# Swapping side chains on a minibinder for MraZ

The target is the transcriptional regulator MraZ from Bacteroidota.

Target sequence: MAIIGTYECKIDAKGRVLVPASLKKQLPGIGDGFVLKRSVFESCLELWPMAEWDKMMSKIGKLNPFDKKNDAFIRRFMAGVKNVEIDDAGRLLIAKDLIDFAQISKDLVFSSKVNIMEIWDKKLYEATLEVDDFDFGELAQDVMSNISFDE

Starting binder: SIEELEDMIIAAMAMILQLEVQLDYLRALLEEMRRNGGGSDREQREVERMIRMVRRMLRAARRMRRRLERELARAQQ

Modelled complex:
Amino acid sequence: MAIIGTYECKIDAKGRVLVPASLKKQLPGIGDGFVLKRSVFESCLELWPMAEWDKMMSKIGKLNPFDKKNDAFIRRFMAGVKNVEIDDAGRLLIAKDLIDFAQISKDLVFSSKVNIMEIWDKKLYEATLEVDDFDFGELAQDVMSNISFDE
Amino acid sequence: SIEELEDMIIAAMAMILQLEVQLDYLRALLEEMRRNGGGSDREQREVERMIRMVRRMLRAARRMRRRLERELARAQQ
């Protein structure tokens, strides 16, 4: 089942976040762990259930490793990748380099994105929403409309 | 700039692969819904709509990558 919802949380000084029970219930394969990484697209983090990460690694493994573009892509995509778990107390530890990348101060948001979760600084996330309600529609139309510009 | 084009190509590659994984996820979800007696018609139509959207985005992302690669090649001449 797709993960649904947006969840506001607080991060402590050590980088720990209590994951809401309602989110934990929706996370597939919670006992198998997760991958936490930098987004290539945005100033946020991606939390991948291990099953979905394994699918991504399978696709990356099919890339020709001697192609310089693939090599550069893989290096950038894998930068800062961490294996993480939700501990018995329900907490997720976010490494400091990832906190710094996403500019997370005190409040953060888990937001679903089809098969994964994004983790945002709350203020940055709210700024995205003010634009996203309008820009998502325009961005989707631009992606589809820009098909005519690829000639 | 060449650096900007390279950054955009990397982003396009990431988008393409992520959309492919999302498409695989949604197709598996739809197959499970159909196997379990079809789920609700509304739920199936929503997943089918998401699949169509992801496919369109994937086609667009692939075209964008090809355009960016052509532009990079021109800039390197």

All structures and binding changes here are computed predictions, not laboratory measurements.

## Trial 1: M13N, V21W, L26M

On the binder's first helix, Met13 touches the target's Asn70 and Phe73, Val21 meets Lys55, Met56 and Lys59, and Leu26 rests on Val114. Once these swaps are introduced, the design is predicted to bind far more weakly. No reliable pose emerges. Tryptophan may be too bulky for valine's place, though losing the nonpolar Met13 could also matter.

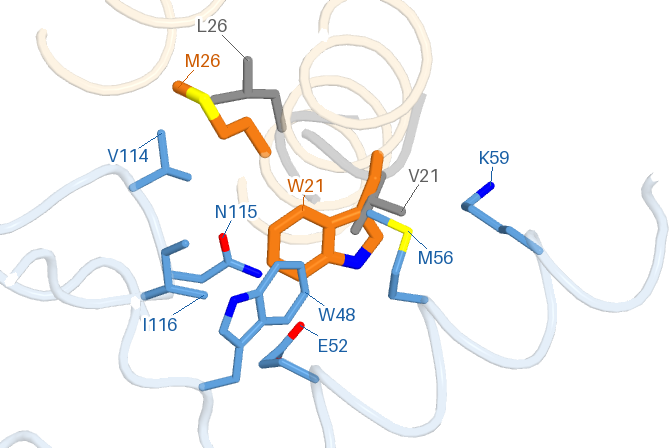
V21W and L26M near the target's Met56, Lys59 and Val114, with old side chains gray, new ones orange and target residues blue. The close-ups each come from a single predicted structure, whose polar contacts are dashed; the discussion ignores those that don't recur across predictions.

## Trial 2: M15I, E20I, R63Q

The binder's Met15 touches the target's Phe41, Glu20 lies against Lys59, and Arg63, on the second helix, forms a salt bridge with Asp150. Under these swaps, predicted binding is worse. Ile15 and Gln63 lose their partners, while Ile20 still reaches Lys59 but offers no opposite charge. Any of these losses could be responsible.

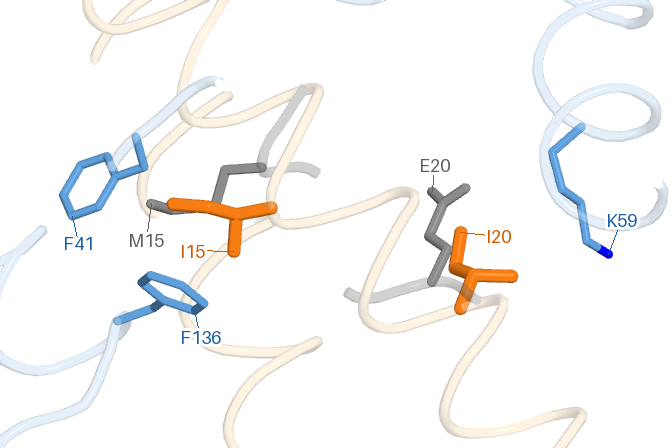
M15I and E20I with the target's Phe41, Lys59 and Phe136.

## Trial 3: Q18E, G39A, M64A

The binder's Gln18 sits against the target's Trp48, while Gly39 in the loop and Met64 on the second helix have no lasting partner. The swaps have essentially no effect on predicted binding. Glu18 keeps Trp48 and adds Met56, but approaches the target's negative Glu46, so packing and repulsion may cancel. Neither alanine engages the target.

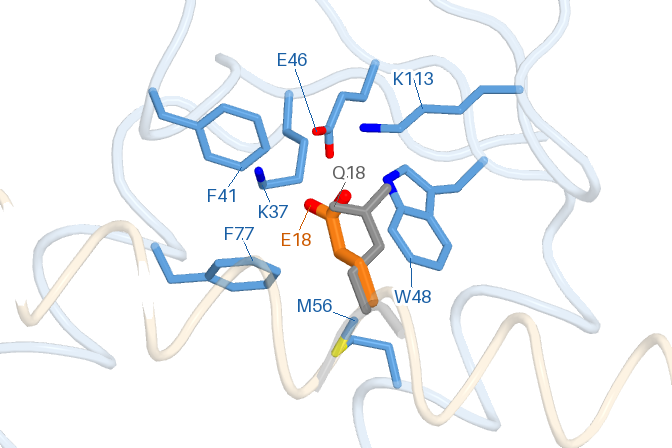
Q18E among the target's Glu46, Trp48, Met56 and Lys113.

## Trial 4: M15F, E20Q, E69Q

The binder's Met15 contacts the target's Phe41, Glu20 contacts Lys59, and Glu69 grazes Lys69. The modeled complex suggests that these swaps loosen binding relative to the best design so far, still the starting one. Phe15 adds the target's Ala140 and Met144, but the binder's Ile10, Met13 and Ala14 each give up a contact. Gln20 stays by Lys59 and Gln69 disengages. Neutralizing glutamates beside target lysines may outweigh the ring's extra packing.

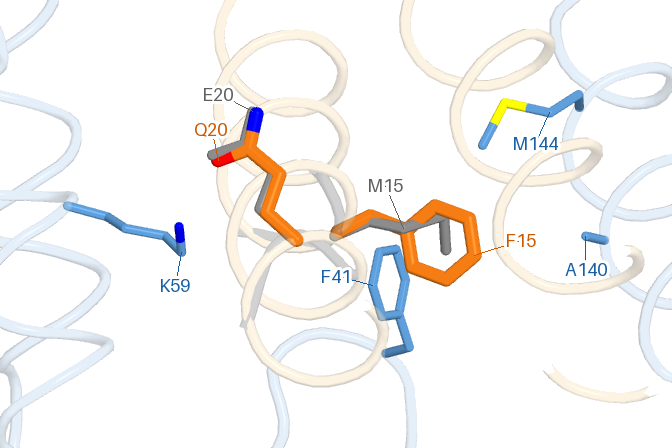
M15F and E20Q with the target's Phe41, Lys59, Ala140 and Met144.

## Trial 5: L29Y

Leu29, on the binder's first helix, only brushes the target's Met1. With L29Y, predicted affinity roughly matches the best design so far. Tyr29 lies against Met1 and hydrogen-bonds to its backbone. Chain ends are often mobile, which may explain why holding this one earns so little.

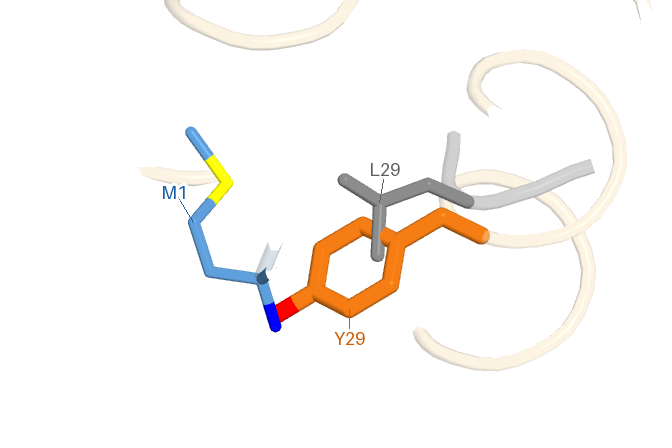
L29Y beside the target's Met1.

## Trial 6: I10K, M64Y, R70Q

The binder's Ile10 nestles against the target's Ala72, Phe73 and Arg76, whereas Met64 and Arg70 make no regular contact. Once the swaps are in, the binder is expected to be much weaker. Lys10 still touches Ala72 and Phe73, but brings a positive charge into a largely nonpolar patch beside Arg76. It is the likeliest cause, since Tyr64 and Gln70 stay clear of the target.

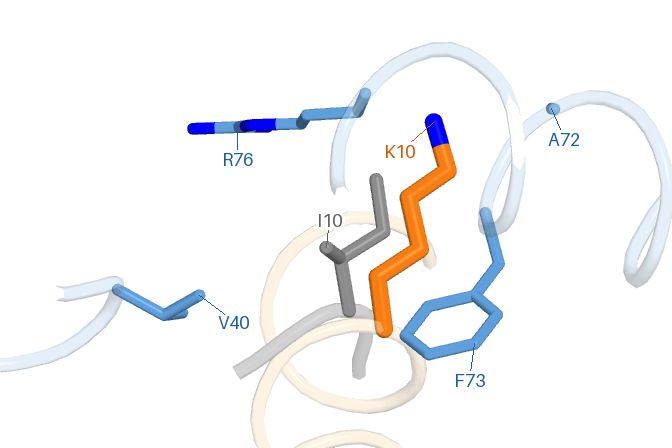
I10K with the target's Val40, Ala72, Phe73 and Arg76.

## Trial 7: I10L, Q18E, R65Y

The binder's Ile10 meets the target's Ala72, Phe73 and Arg76, Gln18 meets Trp48, and Arg65 skims Asn70. Under these swaps, modeled binding is essentially unaffected. Leu10 keeps isoleucine's partners, as expected of a similar nonpolar side chain. Glu18 forms a salt bridge with the target's Lys113 but again sits near Glu46, perhaps offsetting the attraction. Tyr65 hydrogen-bonds to the target's Lys69, with no net gain for the set.

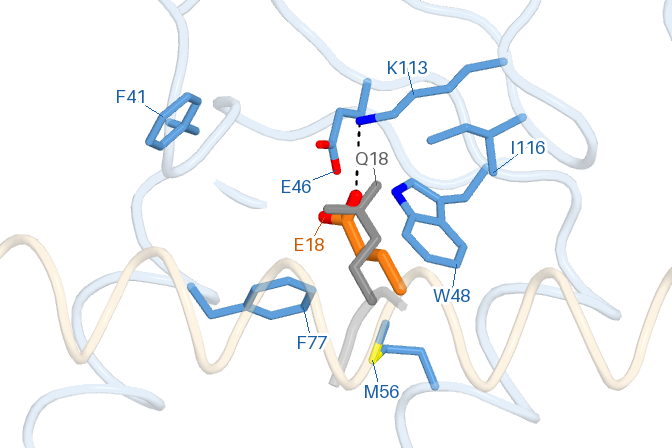
Q18E with the target's Glu46, Trp48, Met56 and Lys113.

## Trial 8: A11Q

Ala11, on the binder's first helix, lightly touches the target's Val40 and Phe41. A11Q improves predicted binding and is carried forward. Gln11 itself only grazes those residues and Arg76. Elsewhere, the binder's Gln18 gains hydrogen bonds to the target's Glu46 and Lys113, and its Met57 reaches Phe136. The benefit may come from a small adjustment in how the helices sit, since glutamine's own contacts explain little.

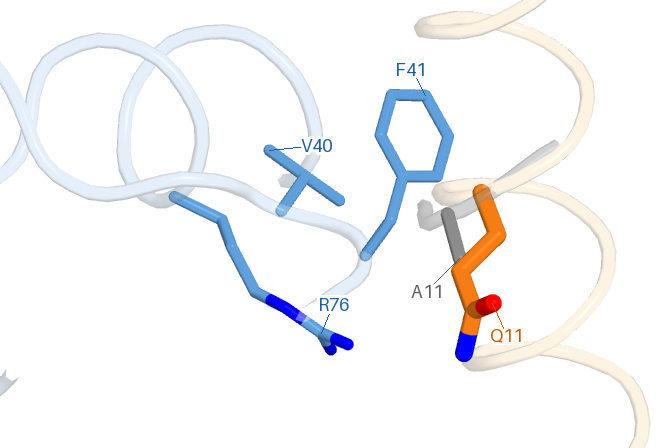
A11Q near the target's Val40, Phe41 and Arg76.

## Trial 9: M8A, I10Y, M15R

The binder's Met8 has no regular partner, Ile10 touches the target's Ala72, Phe73 and Arg76, and Met15 touches Phe41 and Ala140. The modeled complex suggests that these swaps tighten binding, and all three join A11Q in the best design so far.

Tyr10 spans the target's Val40, Phe73, Arg76 and Phe77, and the binder's Ala14 also reaches Phe77. Arg15 stays on Phe41 despite nearing the positive Lys113, and Ala8 brushes Ile147. The binder's Gln18 lets go of Trp48 and Lys113. A ring filling the aromatic patch is a plausible source of the gain, but no swap is tested alone.

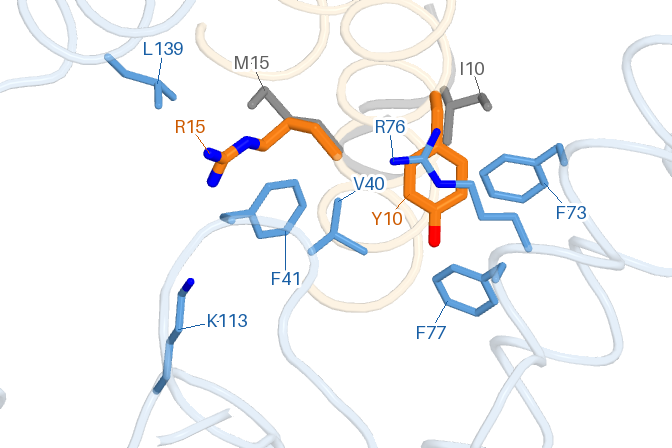
I10Y and M15R with the target's Val40, Phe41, Phe73, Arg76, Phe77 and Lys113.

## Trial 10: Q18M

The binder's Gln18 now hydrogen-bonds to the target's Glu46. With Q18M, computed affinity stays about level with the best design so far. Met18 gives up that bond and leans on Trp48 instead. This part of the target offers both polar and nonpolar partners, and one seems about as useful as the other.

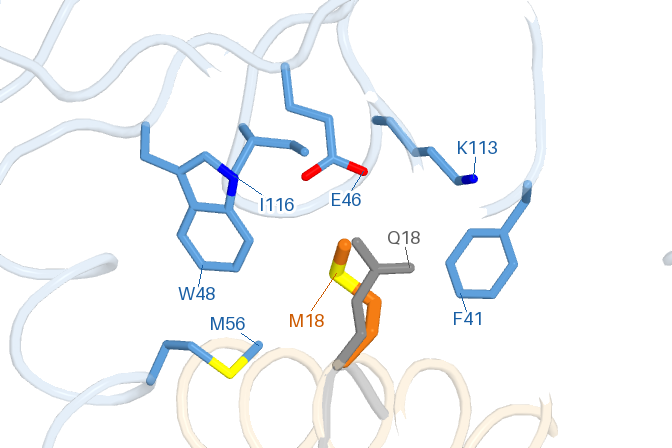
Q18M with the target's Glu46, Trp48 and Lys113.

## Trial 11: Y10F, L68S, R74N

The binder's Tyr10 contacts the target's Val40, Phe73, Arg76 and Phe77, while Leu68 and Arg74 on the second helix graze Ile147 and Glu151. Once these swaps are made, the predicted binder is neither tighter nor weaker. The pose shifts, and the second helix loses its touch on those outer residues and on Met144 and Phe149. Phe10 keeps all of tyrosine's partners, suggesting that the hydroxyl is dispensable.

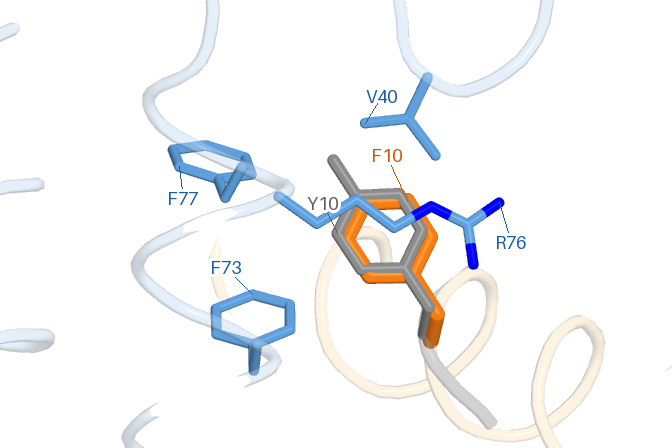
Y10F with the target's Val40, Phe73, Arg76 and Phe77.

## Trial 12: M50A, M57Y, A75V

On the binder's second helix, Met50 skims the target's Val114, Met57 rests on Phe134, Phe136 and Leu139, and Ala75 skims Glu151. Under these swaps, predicted binding hardly changes. Tyr57 hydrogen-bonds to the backbone of Phe134 and touches Asp135 and Phe136, but leaves Leu139. Val75 settles against Glu151 and Ala50 disengages. The changes appear to trade contacts of similar worth.

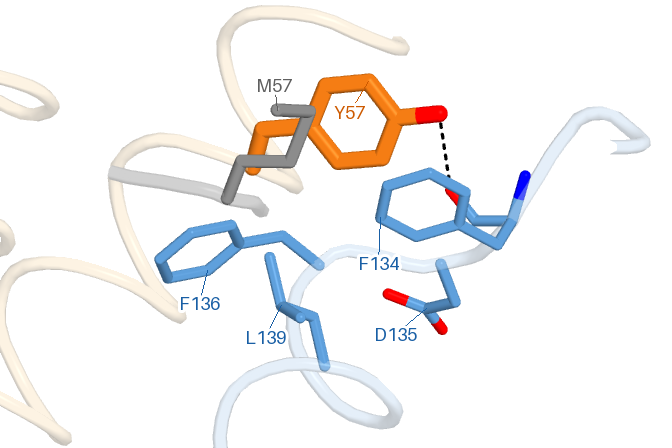
M57Y with the target's Phe134, Asp135, Phe136 and Leu139.

## Trial 13: R15W, Q18R, A75N

The binder's Arg15 lies on the target's Phe41 near Lys113, Gln18 bonds to Glu46, and Ala75 brushes Glu151. These swaps weaken predicted binding. Arg18 forms salt bridges with the target's Glu46 and Glu118, although it also approaches Lys113. Trp15 keeps Phe41, while the binder's Ala14 loses it, and Asn75 makes no lasting contact. The larger side chains may unsettle the first helix by more than the salt bridges repay.

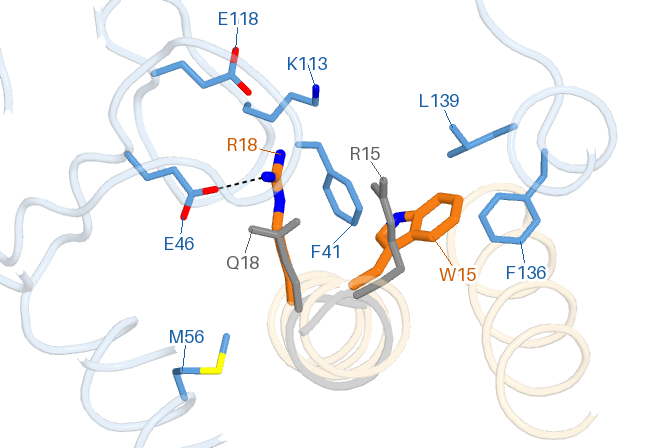
Q18R and R15W with the target's Phe41, Glu46, Lys113 and Glu118.

## Trial 14: R55Q

Arg55, on the binder's second helix, has no consistent contact with the target. The modeled complex suggests that R55Q leaves binding about the same. Gln55 also stays out of the interface, which probably explains the indifference, although the binder's Glu71 slips off the target's Phe149.

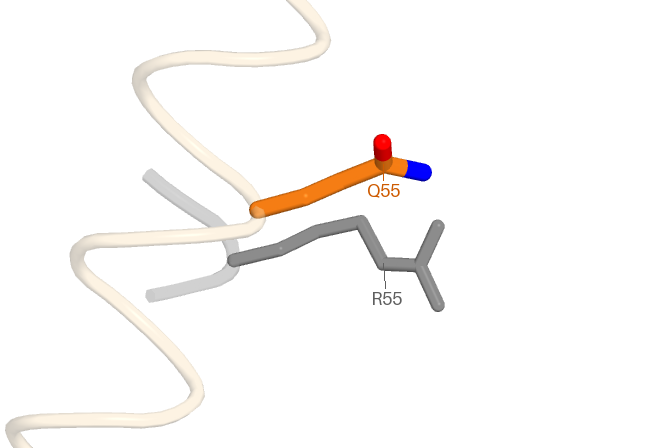
R55Q, with no target residue close enough to draw.

## Trial 15: Y10W, V21R, R74Y

The binder's Tyr10 occupies the patch around the target's Phe73 and Phe77, Val21 meets Lys55, Met56 and Lys59, and Arg74 grazes Glu151. With these swaps, predicted affinity falls far below the best design so far. The binder can no longer be placed reliably. Arginine at 21 would put bulk and positive charge between target lysines, and this position also grew larger in trial 1. Trp10 may be oversized too, so the cause remains uncertain.

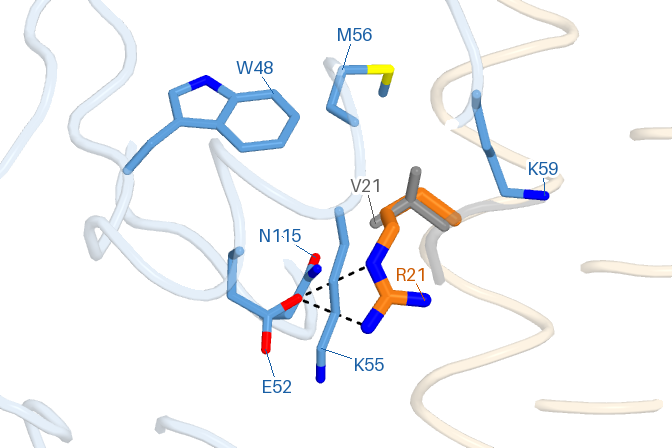
V21R with the target's Trp48, Lys55, Met56 and Lys59.

## Trial 16: L17E

Leu17, midway along the binder's first helix, sits against the target's Met56 and Phe73. Once L17E is introduced, the design becomes a far weaker binder in the prediction. This swap alone leaves no dependable pose. The likely reason is the cost of taking a charged carboxylate out of water and burying it among nonpolar side chains.

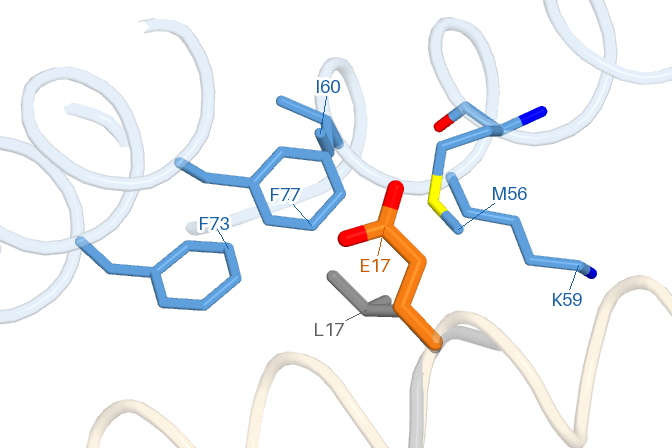
L17E laid onto the earlier design's pose, with the target's Met56, Ile60, Phe73 and Phe77.

## Trial 17: Y10H, E20N, E69Q

The binder's Tyr10 touches the target's Val40, Phe73, Arg76 and Phe77, Glu20 lies against Lys59, and Glu69 now forms a salt bridge with Lys69. Under these swaps, predicted binding is much worse, and the binder's placement becomes uncertain. Histidine is smaller and more polar than the rings tolerated at position 10, and the other swaps remove negative charges beside target lysines. All three could contribute.

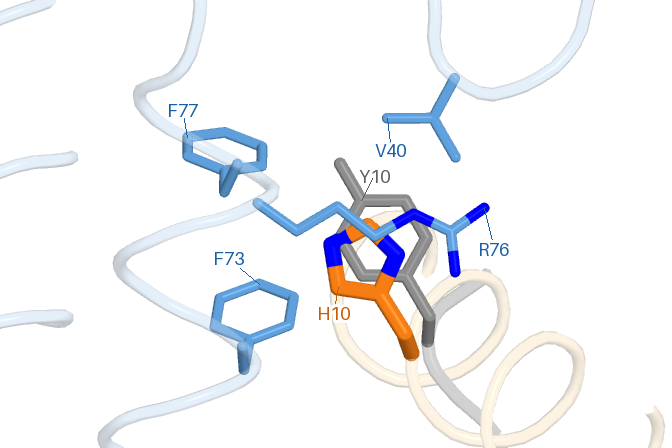
Y10H laid onto the earlier design's pose, with the target's Val40, Phe73, Arg76 and Phe77.

## The final design

The best design overall comes from trial 9. It carries M8A, I10Y, A11Q and M15R, has a confidently modeled interface, and is predicted to bind far better than the start.

Final binder: SIEELEDAIYQAMARILQLEVQLDYLRALLEEMRRNGGGSDREQREVERMIRMVRRMLRAARRMRRRLERELARAQQ

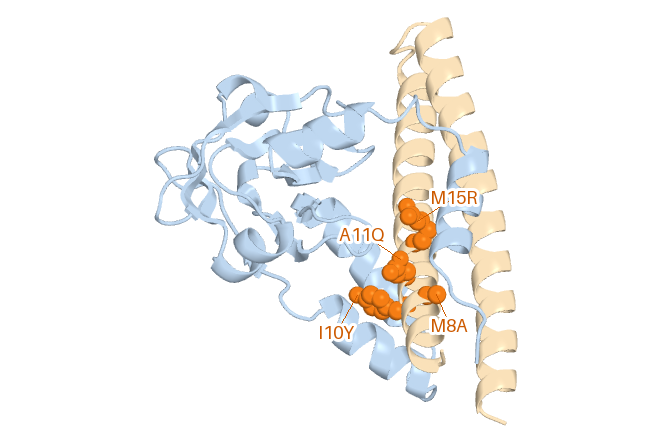
The whole final complex, with the target pale blue, the binder pale orange and side chains that differ from the start as orange spheres.

## What MraZ wants from a binder

The predictions favor a nonpolar stripe along the binder's first helix, where Tyr10, Met13, Ala14, Leu17 and Val21 cover the target's Val40, Phe41, Met56, Phe73 and Phe77. The clearest requirement is at binder position 17, where leucine fits and glutamate does not. Position 10 appears to suit tyrosine or phenylalanine, with isoleucine and leucine workable. Lysine, histidine and tryptophan there, and tryptophan or arginine in place of the compact Val21, occur only in much poorer designs, though always alongside other swaps.

Around that stripe, the models favor acidic binder residues facing the target's positive charges: Asp7 with Arg76, Glu20 and Asp24 with Lys59, and Glu69 with Lys69. Every trial replacing Glu20 or Glu69 fares worse, although none isolates them. Glutamine beats alanine at binder position 11. Position 18 tolerates glutamine, methionine or glutamate. At position 15, arginine belongs to an improved design, whereas isoleucine, phenylalanine and tryptophan appear only in poorer combinations.

At the edges, the binder's Gln22, Tyr25 and Leu26 cover the target's Val114, while Met53, Met57 and Met64 supply nonpolar contact along the stretch from Phe134 to Met144. Added hydrogen bonds at the fringe bring no clear predicted gain. The predictions favor preserving the central fit, without burying charge or crowding it with oversized side chains.